User: What surface does this nanobody cover on its target, a C40 family peptidase from Nesterenkonia?

Target: MVPASTTSESSSGGDGSVVGAAHDGLGTPYVWGGKDASGWDCSGFASWAYAQAGKDIPSNTYAMMDSMEQVSEPSPGDLVIQNGGAHVAIYVGNGQLIGANNPGVGTTMYSLDSPYWQTDMFLTA

Starting binder: QVQLVESGGGVVQPGRSLRLSCAASGSVSSIENMGWYRQAPGKQRELVASINIEYGYTNYADSVKGRFTISRDNSKNTMYLQMNSLKPEDTAVYYCYAVPRSPELLYIDEPGIYWGQGTQVTVSS

In silico complex, binder last:
Amino acid sequence: MVPASTTSESSSGGDGSVVGAAHDGLGTPYVWGGKDASGWDCSGFASWAYAQAGKDIPSNTYAMMDSMEQVSEPSPGDLVIQNGGAHVAIYVGNGQLIGANNPGVGTTMYSLDSPYWQTDMFLTA
Amino acid sequence: QVQLVESGGGVVQPGRSLRLSCAASGSVSSIENMGWYRQAPGKQRELVASINIEYGYTNYADSVKGRFTISRDNSKNTMYLQMNSLKPEDTAVYYCYAVPRSPELLYIDEPGIYWGQGTQVTVSS
């Protein structure tokens, strides 16, 4: 069975995947309205990670929900909308998410089953 | 620090309307997002409608689009869900929720979402 994350596309630095970019973002401070690696909010992080993989997505959660395809099961790299659209994170496989969650924890890895983050939908690019 | 009290639930015939209210108190100036979830017996909780407080963006579940309308009265810190053309499949406990602005969440153990107690809506034919 071919892994879902197999890719042959790469002509620039990095590994070229959304999941790889998400891991690279771990530990970056949360900054409301931020969109780059000096500090970002949840949707800024998600759009930054996609940009590292050469993909352009909206940089706010309501635009993501309006324009991206909803799926019933996430694949690594898909977006996970939480808390009524107040939060978005990247699914990185094995039930784990990476997101810029709040100033207290910054950009962190956490479980899809977290009691603090109500999962609403999964979005694919 | 946010308390939510729902009201307006009840038993109605299909095709009729109900209006739910959610009164917010406490640290209401720090709320980023509010809305409604519902949970039918034996089903997972699902997002029904949400509203972003600062910009007024709204989102609706596909099953309720065109029938339900979320609105807010800033002067009373009260949110409403107008539910028209009710169907038996709308039968559920409806929960209002509120999400504090992420810059206001400084600690890992602080809840990312506040819940009301729930109000029963029953649409019986």

Reply: It covers a patch running from the target's helical Y62 and M65, across loop residues N83 and G84, to A86, Q118 and D120. Numbering is sequential along each chain, without an antibody scheme. Every structure and effect here is predicted, and none rests on a binding measurement.

User: The first step is S102→A/I108→G, in CDR3. What happens?

Reply: S102 grazes target Y30 and N101 through P103, while I108 brushes target V105. Predicted affinity increases, making this the current lead. A102 rests against target Y30, and G108 lies near target Y116. A methyl may suit the aromatic ring better than a hydroxyl, but neither swap is isolated.

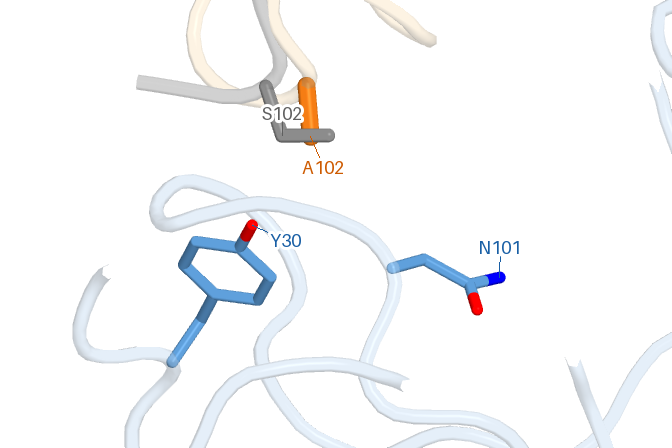
S102→A beside target Y30 and N101, with the old side chain gray, the new orange and target residues blue. These views use one predicted model apiece and draw its polar contacts as dashes; the discussion ignores those that don't recur across predictions.

User: What about S50→K in CDR2?

Reply: S50 hydrogen-bonds to target Y62 and the G84 backbone. The variant ranks far worse and is dropped. It has no reliable modelled placement; possibly this enclosed spot cannot accommodate a charge.

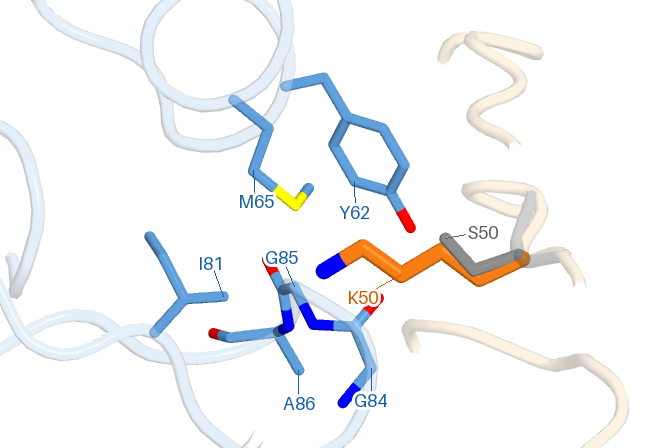
S50→K, overlaid on the earlier pose, among target Y62, M65, I81 and G84 through A86.

User: And N52→E/Y107→S/D109→E?

Reply: N52 lies against target Y62 and Y107 against target V105, while D109 lacks a regular partner. The trio outperforms in silico and becomes the current lead. E52 keeps its contact, S107 skims target N102, and E109 makes a backbone hydrogen bond with target Y116. Binder W115 gains target Q118 as binder R101 loses its packing against target W32. The added contacts around Y116 may explain the gain.

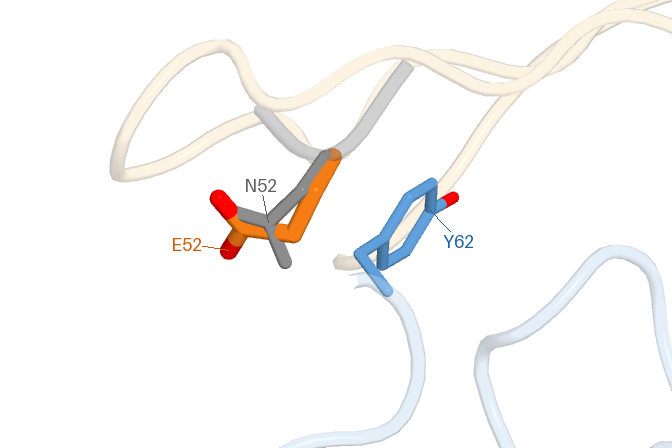
N52→E next to target Y62.

User: How does S50→F/A102→Q/S107→I fare?

Reply: S50 bonds to target Y62 and G84, A102 meets target Y30, and S107 grazes target N102. The set is predicted to be harmless but no better, so it is not kept. F50 nestles against target Y62, M65 and G85, while Q102 and I107 lack stable contacts and neighboring interactions rearrange. Position 50 can evidently hold bulk, with ring packing perhaps offsetting the lost bonds.

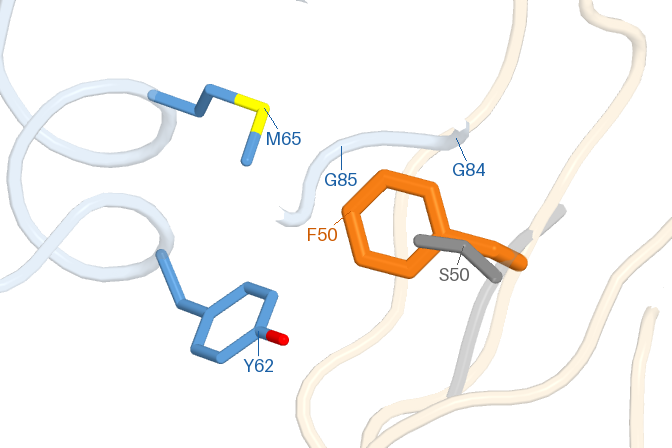
S50→F among target Y62, M65, G84 and G85.

User: What does V99→P do?

Reply: V99, in CDR3, sits against target N83 and A86. Predicted affinity decreases sharply. Proline retains only A86, and binder W115 leaves target Q118. Its constrained backbone and missing amide hydrogen may distort the base of the loop.

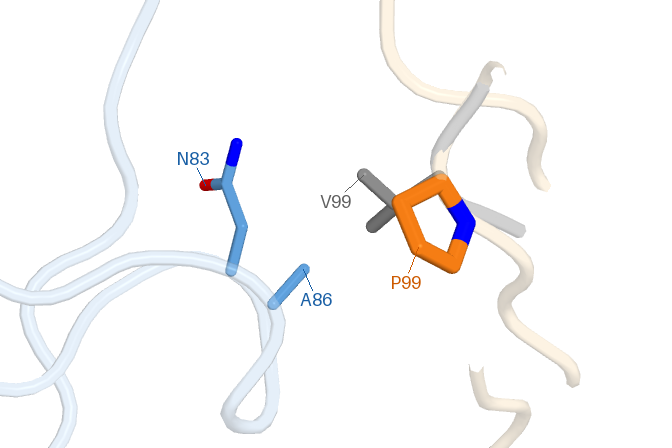
V99→P beside target N83 and A86.

User: Next, Y57→R/E109→D?

Reply: Y57, in CDR2, leans on target Y62, and E109 has its backbone bond with target Y116. The pair ranks worse. R57 still meets Y62, but D109 disengages. That lost bond or the missing aromatic ring could be responsible.

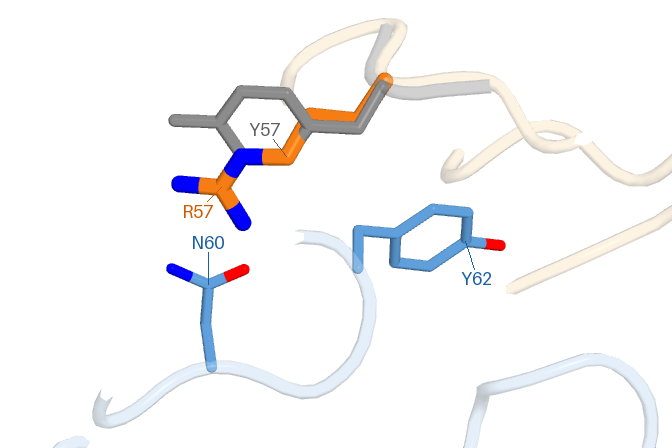
Y57→R near target N60 and Y62.

User: What about I31→L in CDR1?

Reply: I31 makes no lasting contact with the target. The swap is predicted to be helpful and joins the current lead. Leucine makes none either, but binder P103 now settles against target Y30. The effect may be indirect, through loop positioning.

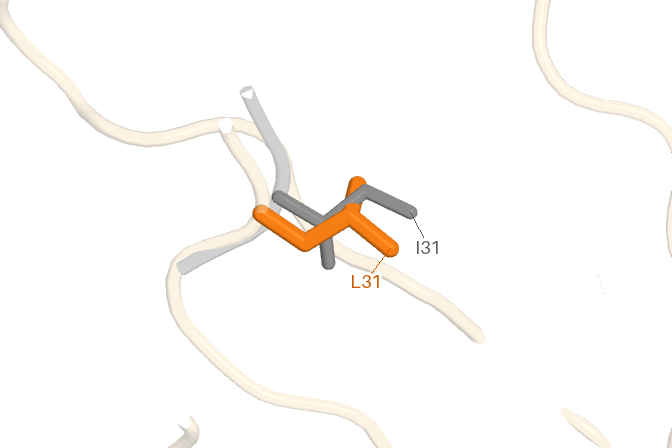
I31→L, with no target residue close enough to draw.

User: And E32→D/R101→Y/P103→Y?

Reply: Binder E32, in CDR1, contacts target A86. In CDR3, R101 brushes target W32, and P103 covers target Y30 and W32. This step underperforms in silico. Both tyrosines meet W32, but D32 only grazes A86. Binder N33 loses target G84 and A86, and binder S50 loses its bond to target Y62, which may outweigh the aromatic packing.

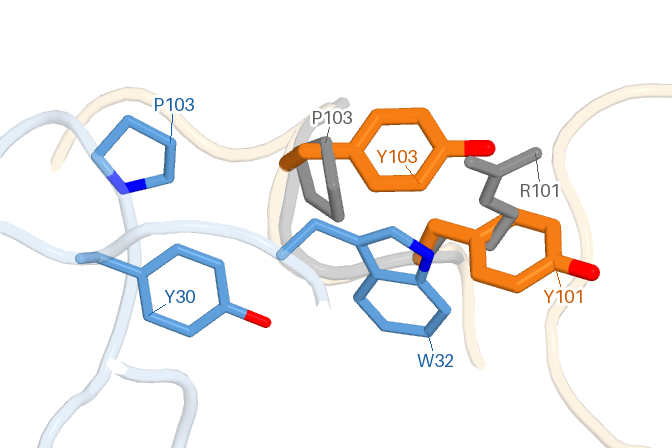
P103→Y and R101→Y near target Y30, W32 and P103.

User: Suppose the combination is E32→D/P103→Y/G112→K?

Reply: Binder E32 and P103 start as before, and G112 lightly touches target N83 and Y116. The ranking is essentially unchanged, so the current lead stays. D32 holds target A86, Y103 holds target W32, and K112 has no consistent partner. Binder E110 and P111 pick up target Y116 and W117, respectively, possibly balancing any losses.

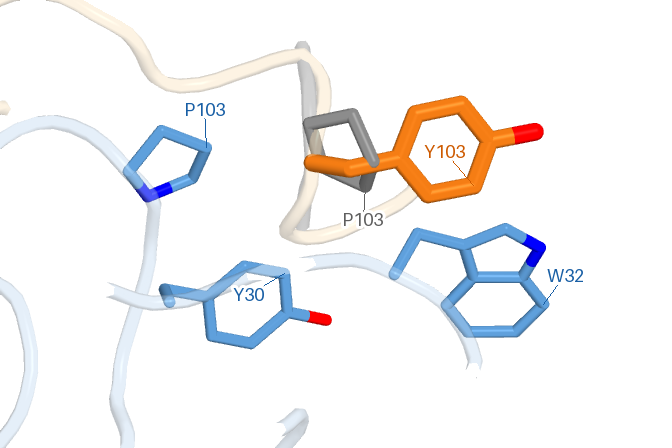
P103→Y beside target Y30, W32 and P103.

User: What does E32→D do alone?

Reply: E32 rests on target A86, and shortening it is predicted to be harmful. Aspartate still reaches A86, but neighboring binder N33 loses that residue and its hydrogen bonds to target Y62 and G84. Glutamate may help position N33, although the previous step suggests other swaps can compensate.

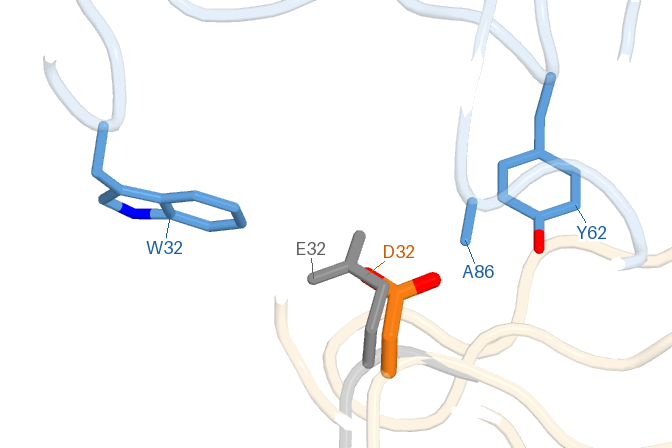
E32→D among target W32, Y62 and A86.

User: How about Y57→R/L105→F?

Reply: Y57 contacts target Y62, and L105, in CDR3, contacts target N102. Predicted affinity decreases. R57 reaches target N60 as well as Y62, while F105 only skims target N102 and P103. Both steps containing R57 lose ground, which casts suspicion on it without isolating it.

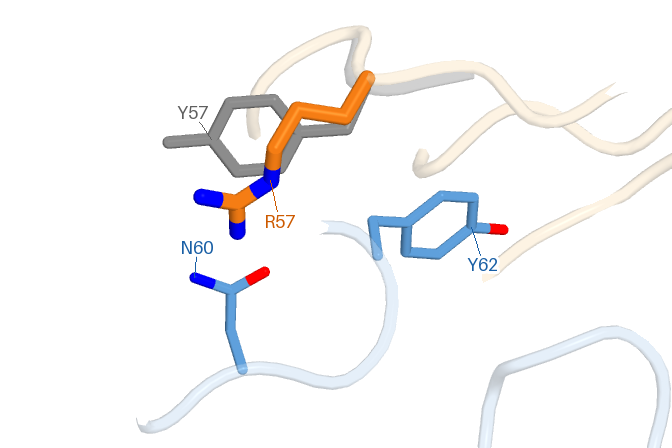
Y57→R alongside target N60 and Y62.

User: And S50→K/Y57→L/L106→V?

Reply: S50 bonds to target Y62 and G84, Y57 flanks Y62, and L106 brushes target N102 and G104. The variant underperforms heavily in silico. K50 keeps the G84 bond but loses Y62, L57 and V106 disengage, and binder N33 loses both hydrogen bonds. Lysine is a likely contributor, given its result alone.

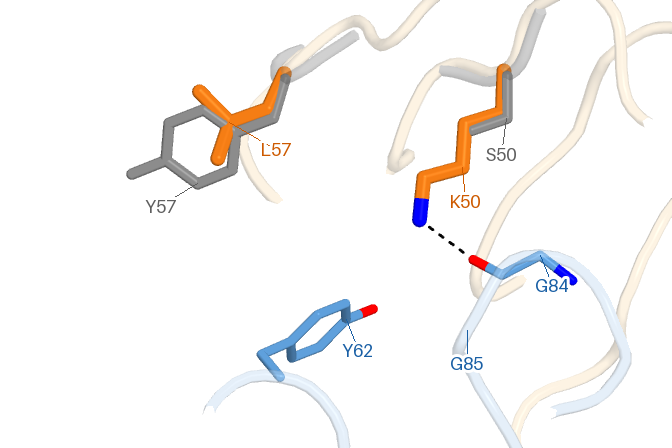
S50→K and Y57→L near target Y62, G84 and G85, with the old binder overlaid on the new pose.

User: What follows from E32→R/Y57→V/G108→T?

Reply: E32 meets target A86, Y57 meets target Y62, and G108 grazes target N102, V105 and W117. The result ranks worse. R32 adds target W32 and a bond to the A86 backbone, V57 keeps Y62, and T108 brushes target N102 and Y116. However, binder N33 loses its bond to target G84 and binder P103 leaves target Y30, perhaps costing more than arginine adds.

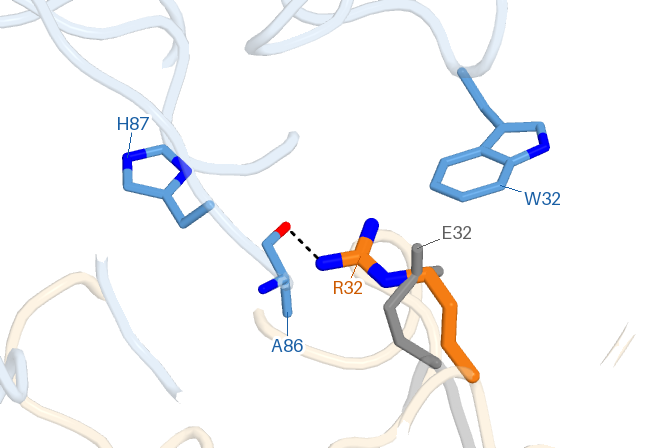
E32→R beside target W32, A86 and H87.

User: What about P103→Y by itself?

Reply: This binder proline spans target Y30 and W32. Predicted affinity holds about level, and the swap is not adopted. Tyrosine keeps only W32, while binder E110 gains target Y116, apparently an even trade.

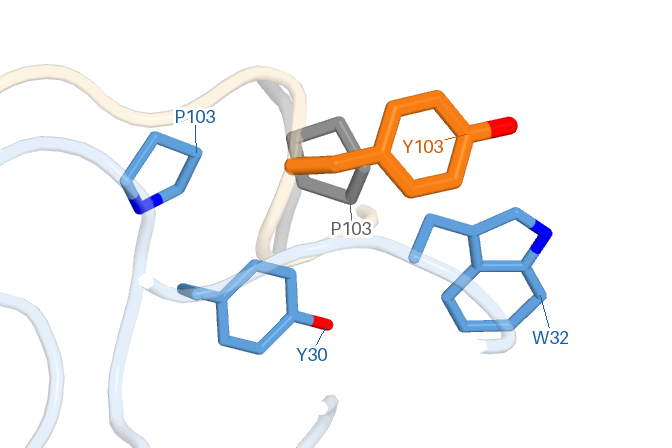
P103→Y with target Y30, W32 and P103.

User: How does N59→D/L105→Q/S107→W compare?

Reply: N59, in CDR2, lies against target Y62 and M65. L105 touches target N102, with which S107 makes a backbone hydrogen bond. The set is predicted to be very harmful. Q105 bonds to target N102 and G104, but W107 merely grazes G104, and binder D59 and S50 both lose target Y62. New loop bonds seem unable to make up for those losses.

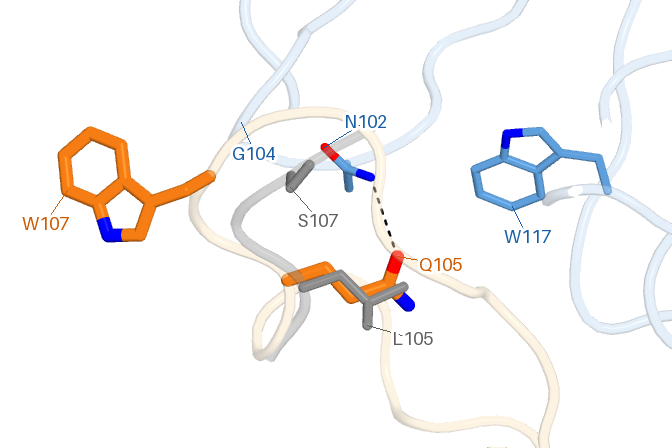
L105→Q and S107→W near target N102, G104 and W117.

User: And N33→K/Y57→F/S107→G?

Reply: N33 bonds to target Y62 and the G84 backbone and touches target A86. Y57 adjoins Y62, and S107 bonds with target N102. This step ranks far worse. No trustworthy placement emerges, so new contacts cannot be read. Lysine cannot both donate and accept hydrogen bonds as asparagine's amide does, a plausible but unisolated cause.

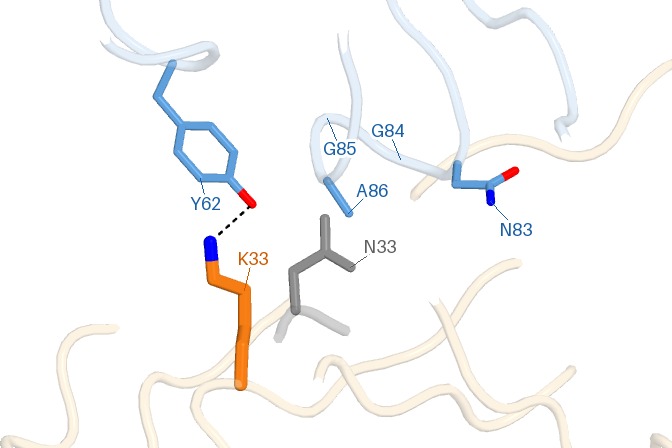
N33→K among target Y62 and N83 through A86.

User: What happens with A102→Q/E109→L/I113→Q?

Reply: These CDR3 residues rest on target Y30, Y116 and N83, respectively. Predicted affinity decreases greatly. Q102 shifts to target W32, L109 only brushes Y116, and Q113 keeps N83. Binder P103 loses both aromatic partners, suggesting a displaced loop. Q102 also appears in an earlier neutral step, so it cannot simply take the blame.

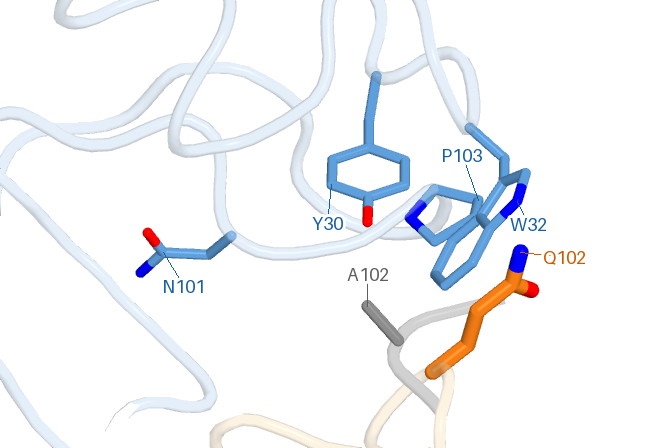
A102→Q near target Y30, W32, N101 and P103.

User: And S50→G/L106→P/G112→A?

Reply: S50 bonds to target Y62 and G84, L106 skims target N102 and G104, and G112 skims target N83 and Y116. The combination underperforms in silico. A112 gains target W117, but G50 and P106 have no persistent contacts. Losing serine's hydroxyl or stiffening the loop could explain it.

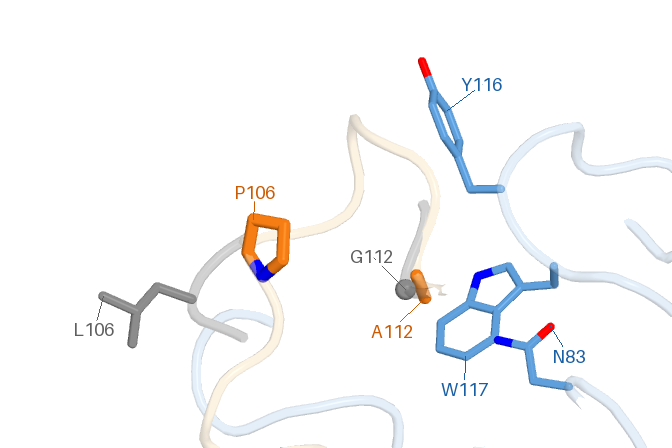
G112→A and L106→P with target N83, Y116 and W117.

User: Which design stands best overall?

Reply: The one carrying I31→L/N52→E/S102→A/Y107→S/I108→G/D109→E. It ranks far better than the start, with moderate confidence in its predicted interface.

Final binder: QVQLVESGGGVVQPGRSLRLSCAASGSVSSLENMGWYRQAPGKQRELVASIEIEYGYTNYADSVKGRFTISRDNSKNTMYLQMNSLKPEDTAVYYCYAVPRAPELLSGEEPGIYWGQGTQVTVSS

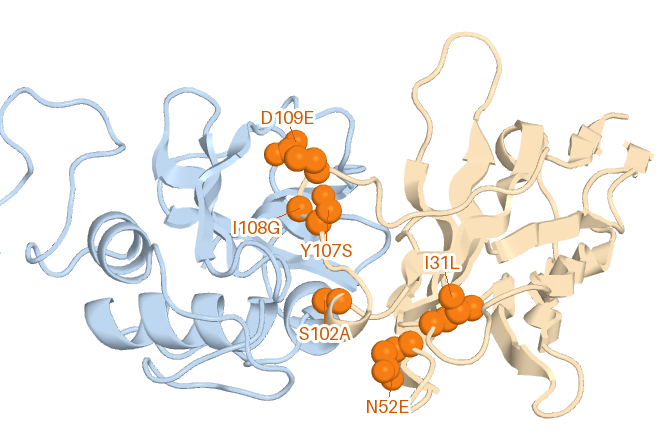
The whole final complex, with the target pale blue, the binder pale orange and side chains that differ from the start as orange spheres.

User: What does this target want from a binder?

Reply: The predictions favor a hydrogen-bonding core around target Y62 and the exposed G84 backbone. Small, neutral, polar N33 and S50 on the binder bond to both, while binder E52, Y57 and N59 surround Y62. Binder Y37 and Y97 also bond to G84, framework Y37 and L47 meet target D120, and binder V99 supplies a compact nonpolar contact with target N83 and A86.

Around that core, they favor leucine at binder position 31 and glutamate at 32, probably as supports. In CDR3, compact A102 and P103 face the target's Y30 and W32 patch, though tyrosine is tolerated at 103, while binder S107 and E109 engage target N102 and Y116.

The clearest swaps to avoid are S50→K, V99→P and E32→D, each predicted to be harmful alone. Evidence against N33→K, Y57→R and N59→D comes only from combinations. Extra peripheral contacts generally bring no predicted gain when the core's hydrogen bonds are lost.